# Substitutions at the Strand and Acidic-Loop Site of an ImmA/IrrE Family Metallo-endopeptidase

The target is an ImmA/IrrE family metallo-endopeptidase from Bacillales, and the sequence used may be one domain of it. The binder is a minibinder of 80 residues folded into three helices.

Target sequence: MWIKKIVQDLINTYQTNDIAVITQQMNVQIIEYDLDDEIHGFYRYVRRNKYIFINSNLAEQKKEFVCVHELGHVVLHPNVNTPFMRSNTYFSIDKIEHQANLFAVELLIPDELARKYISEQMTIYEIAALHHIPVKLVELKFKGLF

Starting binder sequence: SPELFRAFLKDLLVELMAKHNRISKEAGGKMSFDQLNGILNFLEDSIDDFLAENGIDPKSEDILDITEDFANNFVNRIAQ

In silico complex, binder last:
Amino acid sequence: MWIKKIVQDLINTYQTNDIAVITQQMNVQIIEYDLDDEIHGFYRYVRRNKYIFINSNLAEQKKEFVCVHELGHVVLHPNVNTPFMRSNTYFSIDKIEHQANLFAVELLIPDELARKYISEQMTIYEIAALHHIPVKLVELKFKGLF
Amino acid sequence: SPELFRAFLKDLLVELMAKHNRISKEAGGKMSFDQLNGILNFLEDSIDDFLAENGIDPKSEDILDITEDFANNFVNRIAQ
Repeated sequence: MWIKKIVQDLINTYQTNDIAVITQQMNVQIIEYDLDDEIHGFYRYVRRNKYIFINSNLAEQKKEFVCVHELGHVVLHPNVNTPFMRSNTYFSIDKIEHQANLFAVELLIPDELARKYISEQMTIYEIAALHHIPVKLVELKFKGLF
Repeated sequence: SPELFRAFLKDLLVELMAKHNRISKEAGGKMSFDQLNGILNFLEDSIDDFLAENGIDPKSEDILDITEDFANNFVNRIAQ
């Protein structure tokens, strides 16, 4: 609930949920680099600059989710420097990683869009395919909607 | 300008990452989280030390006016 409010305020501030626009407006620098296969992404502050590192060997659709997940850390956990590991599934029991995943699904599928999908009677499988994310993350979004 | 400083720092970071990857490459050539984090720590500390040696407060806005000469001197120093 509190994460949803933060995400709604962010969308209202920048008038979009487009991650490329939001990161640009927040002066967040995106660096793609060939990292160890166990690492999806990572964020860091260096001398007033915010960096999101994305493993360049990820599929392009995966890169978008990793970027939104790391933005969750920039917003929610600015003092925590923990990488998004391949072993950290979308349902990690790590509270900080779970919060970043919740941030990501709230940004990718805002409530207005989620209600539109319901009105169009879309299945969770169709929604997951449309957004290129696992079904379990779509379930997480709709669980928080009700 | 802040935009020039951000671009300079990003380019320098990428160059340092590429250099370290080339030097330490025995198998695969992939950068671990610890290596990346170590490079970021080294960069931040090296900038602070270099600024202090030149009488520049690292917390001041003066760091945003980095010149090409400053950047070249810094890169040459860390390249050894």

## The binding site

The structures are computed models, and changes in binding are likewise judged by a structure prediction model's view of the interface, not by laboratory measurement. Whether any of these designs binds in reality is unknown.

The site combines three kinds of surface. Target strands present hydrophobic and aromatic side chains, among them I31, Y33, F42, Y51 and F53. A neighbouring loop carries the acidic residues D34, D36 and D37. The arginines R44, R47 and R48 add positive charge.

In the starting model, the binder's helix 1 lies over the strands, with L9 near target N49 and Y51, L13 on F53, and M17 on Y33 and F53. The loop after helix 1 meets the acidic residues through K30 and M31. Helix 2 places F33, L36 and L40 on the hydrophobic surface and N37, N41, E44 and D48 among the arginines. Helix 3 contributes E61, which forms a salt bridge with target R48. This starting design is the first template, and each variant below is compared with the template current at that point.

## Helix 3 and the middle of helix 2

For this binder, I63W is predicted to be binding-neutral, and the template is unchanged. Binder I63, on helix 3, has no lasting contact with the target. The tryptophan that replaces it rests against target R47. The larger aromatic side chain probably reaches a neighbour that isoleucine does not, but this added contact brings no predicted gain.

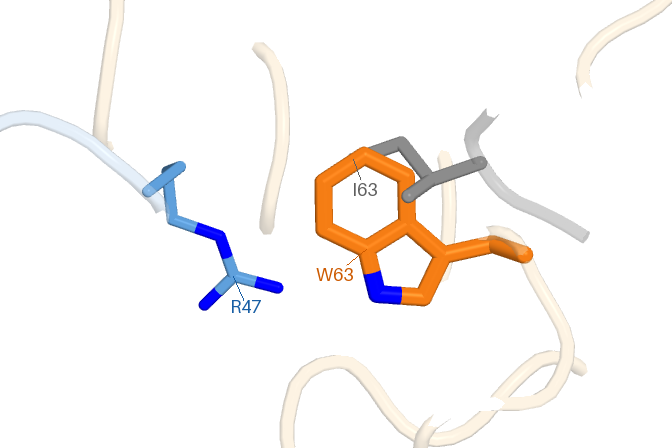
Close-up of I63W with target residue R47, showing the old side chain in gray, the new one in orange and the target in blue. The close-ups each come from a single predicted structure, whose polar contacts are dashed; the text follows the consensus of the predictions, so the two can differ.

Variant L40F is annotated, by prediction, as affinity-preserving, so L40 stays in the template. Binder L40 sits in helix 2 against target F42, R44 and F53, and phenylalanine touches the same residues. Elsewhere, K30 no longer meets target L35, and the backbone hydrogen bond between M31 and target D36 disappears. Both side chains are hydrophobic, which likely explains why the substitution is tolerated here.

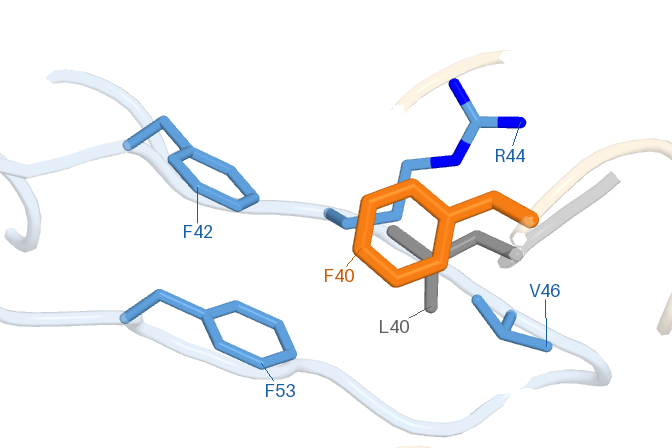
Close-up of L40F with target residues F42, R44, V46 and F53.

For binding to the target, N41S is predicted to be harmful, and the template keeps N41. In the template this helix 2 asparagine hydrogen-bonds to target R44. With serine, the model does not settle on a trustworthy arrangement, so the fate of that bond cannot be read. Serine is polar but smaller, and may be less able to span the gap to the arginine. The contacts alone do not establish that this is the cause.

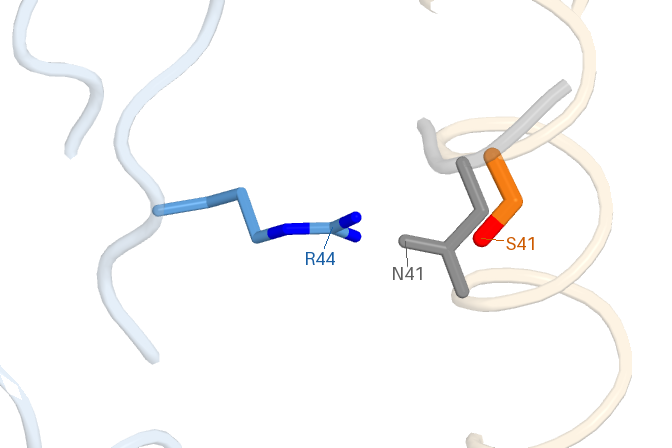
Close-up of N41S with target residue R44.

## The helix 1 edge and the R48 contact

With K10I, binding is predicted to come out weaker than for the template, which therefore retains K10. Binder K10, on helix 1, lies against target I31. Isoleucine might seem a natural partner for another isoleucine, yet the variant yields no reliable pose. The known contact does not explain the result. It shows only that matching hydrophobic character at one neighbour is not enough to predict a benefit.

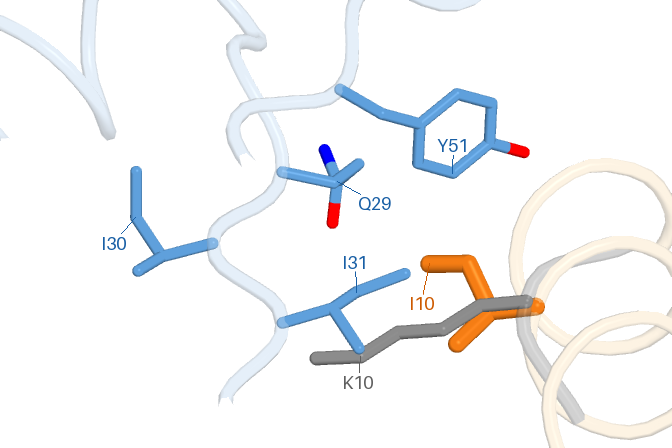
Close-up of K10I with target residues Q29, I30, I31 and Y51.

Substitution E61I, standing against the template: predicted to underperform it. E61 is carried forward unchanged. This helix 3 glutamate forms a salt bridge with target R48, pairing opposite charges. Isoleucine has no charge to offer the arginine, and the placement of the variant is too uncertain to show any replacement contact. Loss of the charge pair is a reasonable inference for the decline.

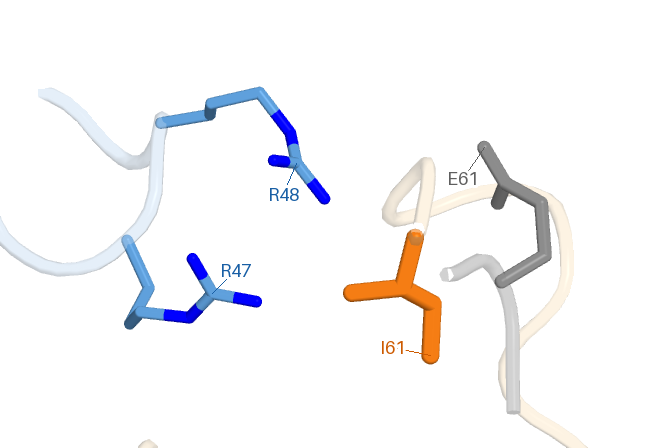
Close-up of E61I with target residues R47 and R48.

## The hydrophobic patch

For this binder, L36I is predicted to be binding-neutral, and the template remains as it was. Binder L36 is a helix 2 residue set against target F42 and F53. Isoleucine keeps both neighbours and also reaches target L35, while F33 elsewhere on the helix gives up its contact with target I39. The two side chains are similar in size and equally greasy, which probably accounts for the small difference.

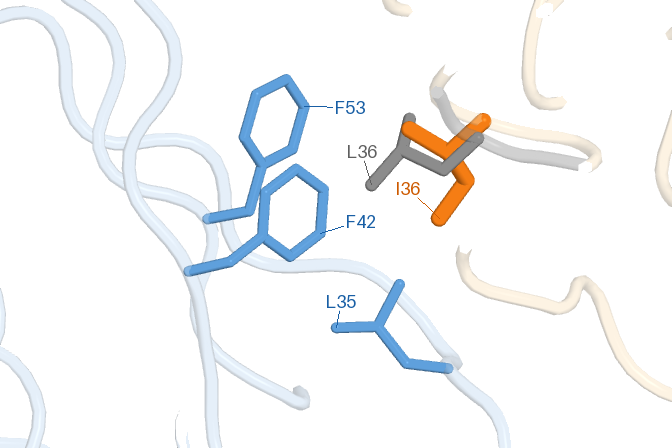
Close-up of L36I with target residues L35, F42 and F53.

Variant L9F is annotated, by prediction, as affinity-preserving, and L9 stays in place. On helix 1, binder L9 touches target N49 and Y51. Phenylalanine holds on to Y51 but exchanges N49 for V46, and M17 loses its contact with target F53. Another hydrophobic side chain appears acceptable beside this mixed surface, with the shifted contacts giving no clear net advantage.

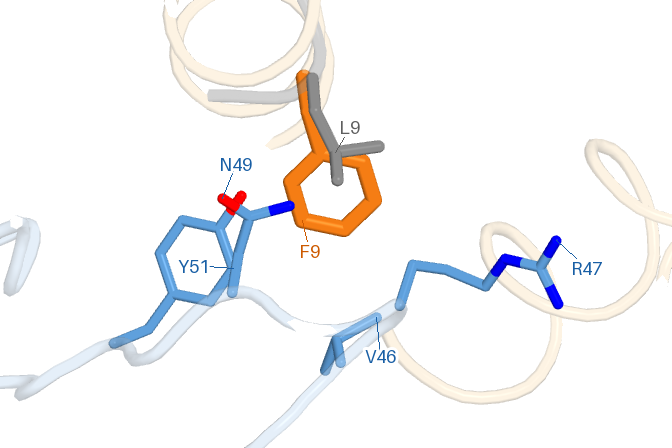
Close-up of L9F with target residues V46, R47, N49 and Y51.

## The arginines and the acidic loop

For binding to the target, E44D is predicted to be harmful, and the template keeps E44. This helix 2 glutamate makes a salt bridge with target R44 and also lies along V46 and R47. Aspartate has the same negative charge on a shorter side chain, and the model loses confidence in how the variant sits. Since the charge is conserved, reduced reach is the likelier explanation.

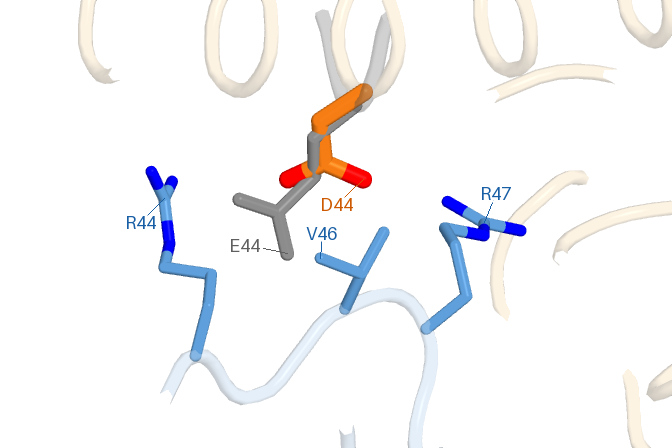
Close-up of E44D with target residues R44, V46 and R47.

With K30F, binding is predicted to come out weaker than for the template, so K30 is retained. Binder K30, in the loop between helices 1 and 2, forms salt bridges with target D34 and D37 and rests beside L35 and D36. Phenylalanine is bulky and uncharged, and its pose is not dependable. In so acidic a neighbourhood, removing the positive charge is a plausible reason for the loss.

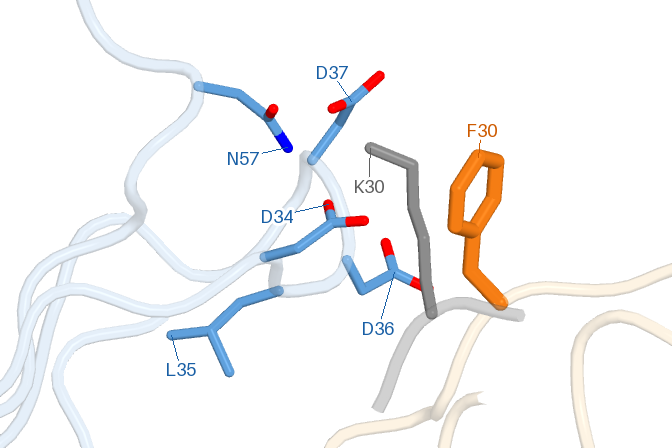
Close-up of K30F with target residues D34, L35, D36, D37 and N57.

Substitution I47A, standing against the template: predicted to underperform it. The template still carries I47. In the starting model this helix 2 isoleucine makes only slight contact with target R47. Alanine is much smaller, and no convincing arrangement emerges for it. The smaller side chain may leave the region less well filled, although so modest an original contact does not fully explain the drop.

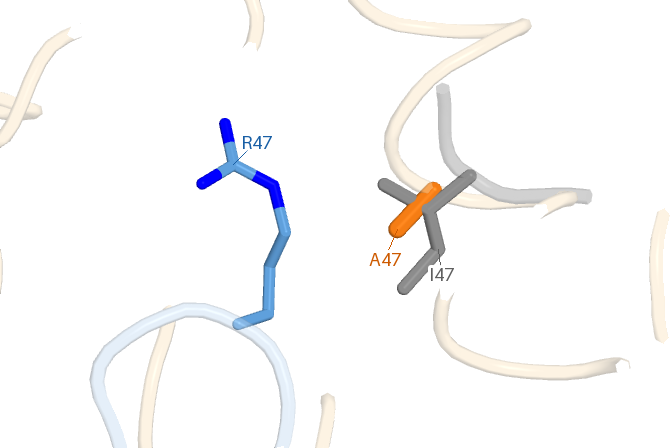
Close-up of I47A with target residue R47.

For this binder, N37R is predicted to hinder binding, and N37 remains in the template. Binder N37, on helix 2, hydrogen-bonds to target R44. Arginine introduces a second positive charge close to that target arginine, and the resulting placement cannot be trusted in detail. Repulsion between like charges, together with the greater bulk, is a likely contributor.

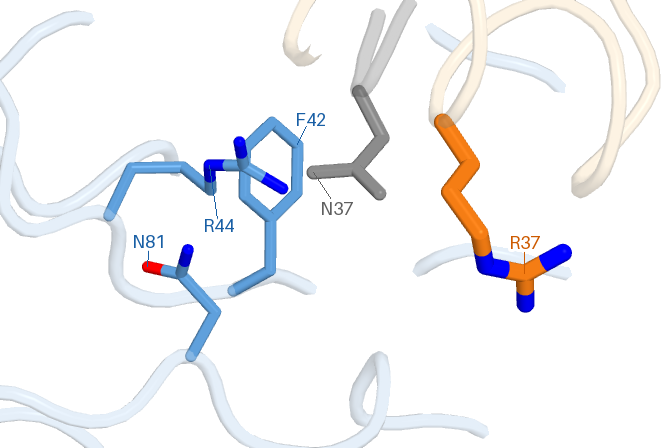
Close-up of N37R with target residues F42, R44 and N81.

## Helix 3, the loop and R44 revisited

Variant I63L is annotated, by prediction, as affinity-preserving, and I63 is kept. The original isoleucine has no lasting target contact, and leucine only grazes target R48. Elsewhere, binder K25 gains a salt bridge with target D34, and E61 comes to lie against R48. Like tryptophan at the same position, leucine changes the local contacts without a predicted benefit. The site seems tolerant of hydrophobic side chains of different sizes.

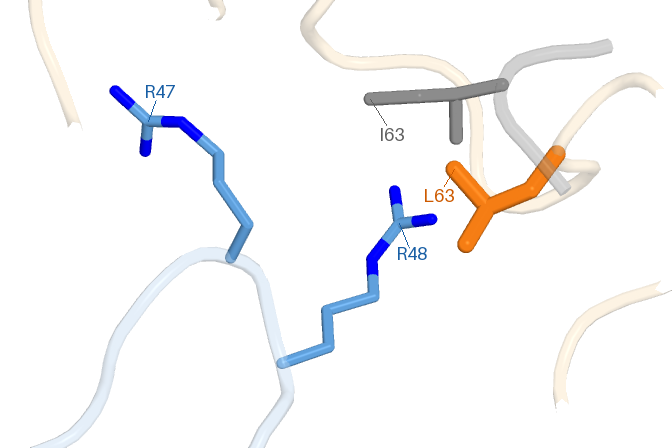
Close-up of I63L with target residues R47 and R48.

For binding to the target, M31W is predicted to be harmful, so the template continues with M31. This loop methionine touches target Y33, while its backbone hydrogen-bonds to the backbone of target D36. Tryptophan is also hydrophobic but considerably larger, and the model offers no secure position for it. Its size may be hard to accommodate in a loop already held close to the target.

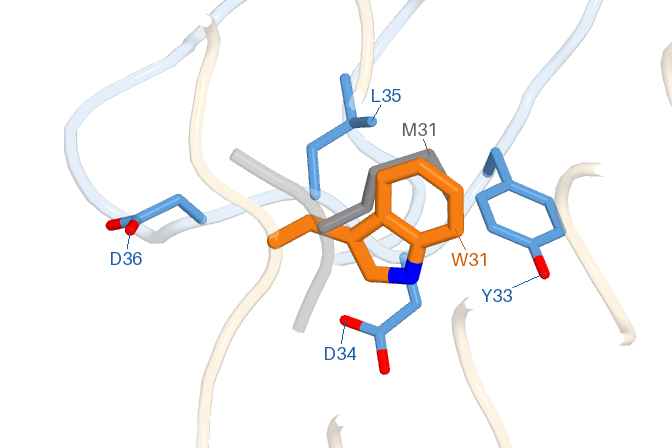
Close-up of M31W with target residues Y33, D34, L35 and D36.

With N41R, binding is predicted to come out about equal to the template, which still keeps N41. The asparagine's hydrogen bond to target R44 is lost, and the new arginine finds no stable partner, as might be expected beside a residue of the same charge. Binder K25, meanwhile, gains a salt bridge with target D34, which may offset the loss. The N41S result therefore cannot be put down to the missing R44 bond alone.

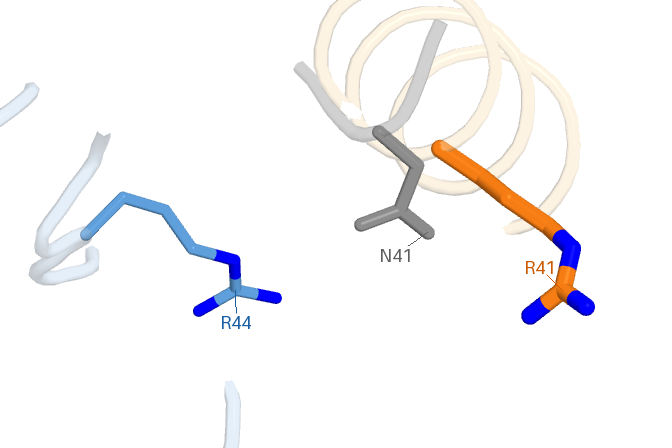
Close-up of N41R with target residue R44.

## The far end of helix 3 and the start of helix 1

Substitution N76H, standing against the template: predicted to outperform it. H76 is carried forward, and the design containing it becomes the new template. Position 76 is on helix 3, and neither asparagine nor histidine has a steady target contact in this comparison. The visible changes lie elsewhere: K10 now reaches target Q29, and I63 rests against R47. The effect appears indirect, and the contacts do not reveal how the histidine produces it.

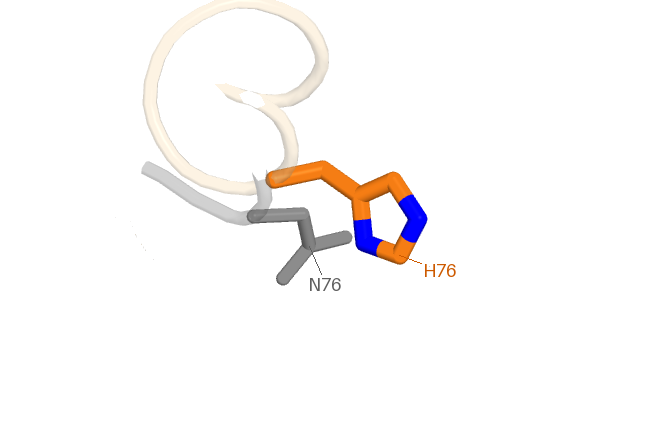
Close-up of N76H, with the old binder laid onto the new pose and no target residue close enough to be drawn.

For this binder, R6T is predicted to help binding by a large margin. T6 joins H76 in the new template. In the preceding template, helix 1 residue R6 lies against target N27, whereas threonine has no stable target contact.

The whole pose shifts. H20 gains a hydrogen bond to target Y33, K30 comes to rest on D37, and the backbone of M31 bonds to that of D34. In exchange, K10 leaves Q29, and L13 leaves I31 and Y51. Replacing a long, charged side chain with a small, neutral one may allow this resettling, but the contacts cannot prove it. Because R6T is tried only with H76 present, its effect in the original background is unknown.

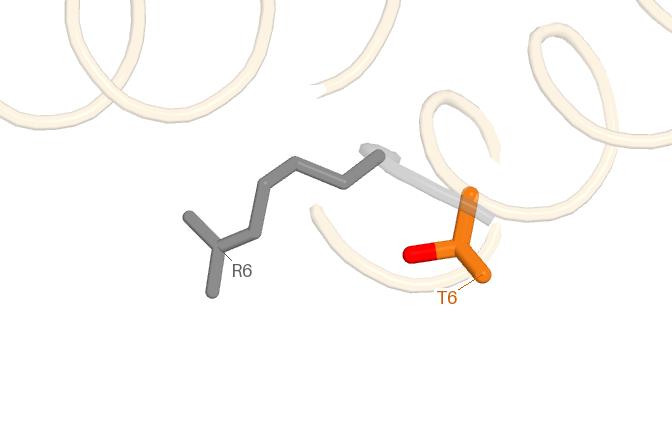
Close-up of R6T, with the old binder laid onto the new pose and no target residue close enough to be drawn.

## Helix 2 at R47

Variant I47W is annotated, by prediction, as strongly affinity-lowering, and the template keeps I47, T6 and H76. Both isoleucine and tryptophan lie against target R47, so the direct contact survives. The pose nevertheless shifts. H20 loses its hydrogen bond to target Y33, K30 leaves D37, and L36 leaves Y33.

Contacts from L9 to Y51, K10 to I31 and M17 to Y33 appear instead, all of them also present in the starting model. The bulk of tryptophan is a likely cause. Taken with I47A, the result suggests that this position suits a side chain of intermediate size.

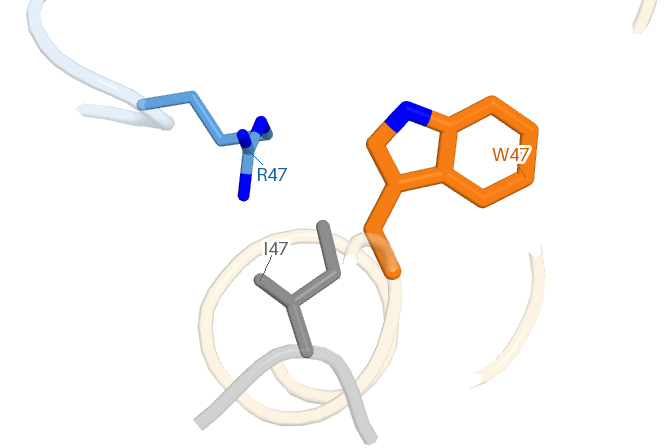
Close-up of I47W with target residue R47.

## The final design

The best design overall is the template carrying R6T and N76H, predicted to bind far better than the starting design.

Final binder sequence: SPELFTAFLKDLLVELMAKHNRISKEAGGKMSFDQLNGILNFLEDSIDDFLAENGIDPKSEDILDITEDFANNFVHRIAQ

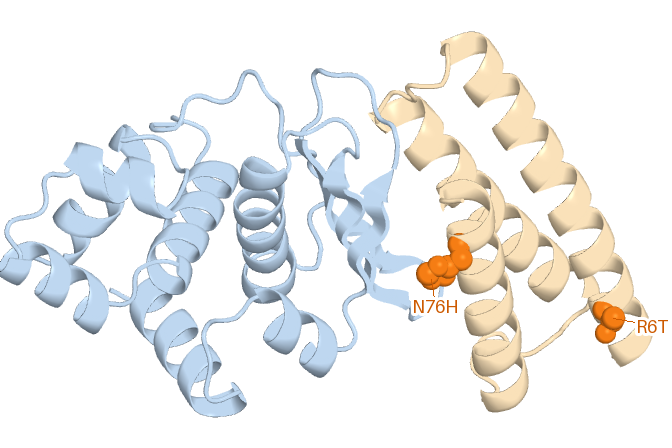
The whole final complex, with the target in pale blue, the binder in pale orange and the side chains that differ from the start as orange spheres.

In its model, helix 3 takes a much larger part in the interface. N72 hydrogen-bonds to target Q29 and Y51, V75 lies against I31, Y51 and F53, and H76 now hydrogen-bonds to Q29. E61 and D65 both form salt bridges with R48. On helix 2, E44 pairs with R47 instead of R44, while D48 keeps its own salt bridge with R47.

## What this target wants from a binder

The predictions favor a binder that matches each part of this mixed surface. Facing the acidic loop, position 30 does best with lysine, whose charge complements D34 and D37; phenylalanine is disfavored there. Position 31 favors methionine over the bulkier tryptophan.

Around the arginines, the predictions favor acidic side chains of sufficient reach. Glutamate is preferred to aspartate at position 44 and to isoleucine at position 61. D48 meets R47 in both the starting and final models, though no substitution tests it. Asparagine suits position 37 better than arginine. Position 41 is less clear: serine is unfavorable, yet arginine is tolerated even without a steady contact to R44.

Against the hydrophobic patch, the choice of side chain is more flexible. Leucine and isoleucine perform alike at position 36, as do leucine and phenylalanine at positions 9 and 40. Position 63 tolerates isoleucine, leucine and tryptophan. Position 47 is stricter, favoring isoleucine over both alanine and tryptophan. At position 10, lysine is preferred to isoleucine, for reasons the contacts leave open.

The largest predicted gain comes with a shift of the whole binder, not from a new contact at the substituted residue. Threonine at position 6 and histidine at position 76 are favored together, but the benefit of T6 without H76 remains untested. The predictions therefore advise against stripping charge from positions that face opposite charge, placing arginine at position 37, or forcing tryptophan into positions 31 and 47. They also suggest that residues outside the direct interface deserve attention, since they can influence how the binder settles.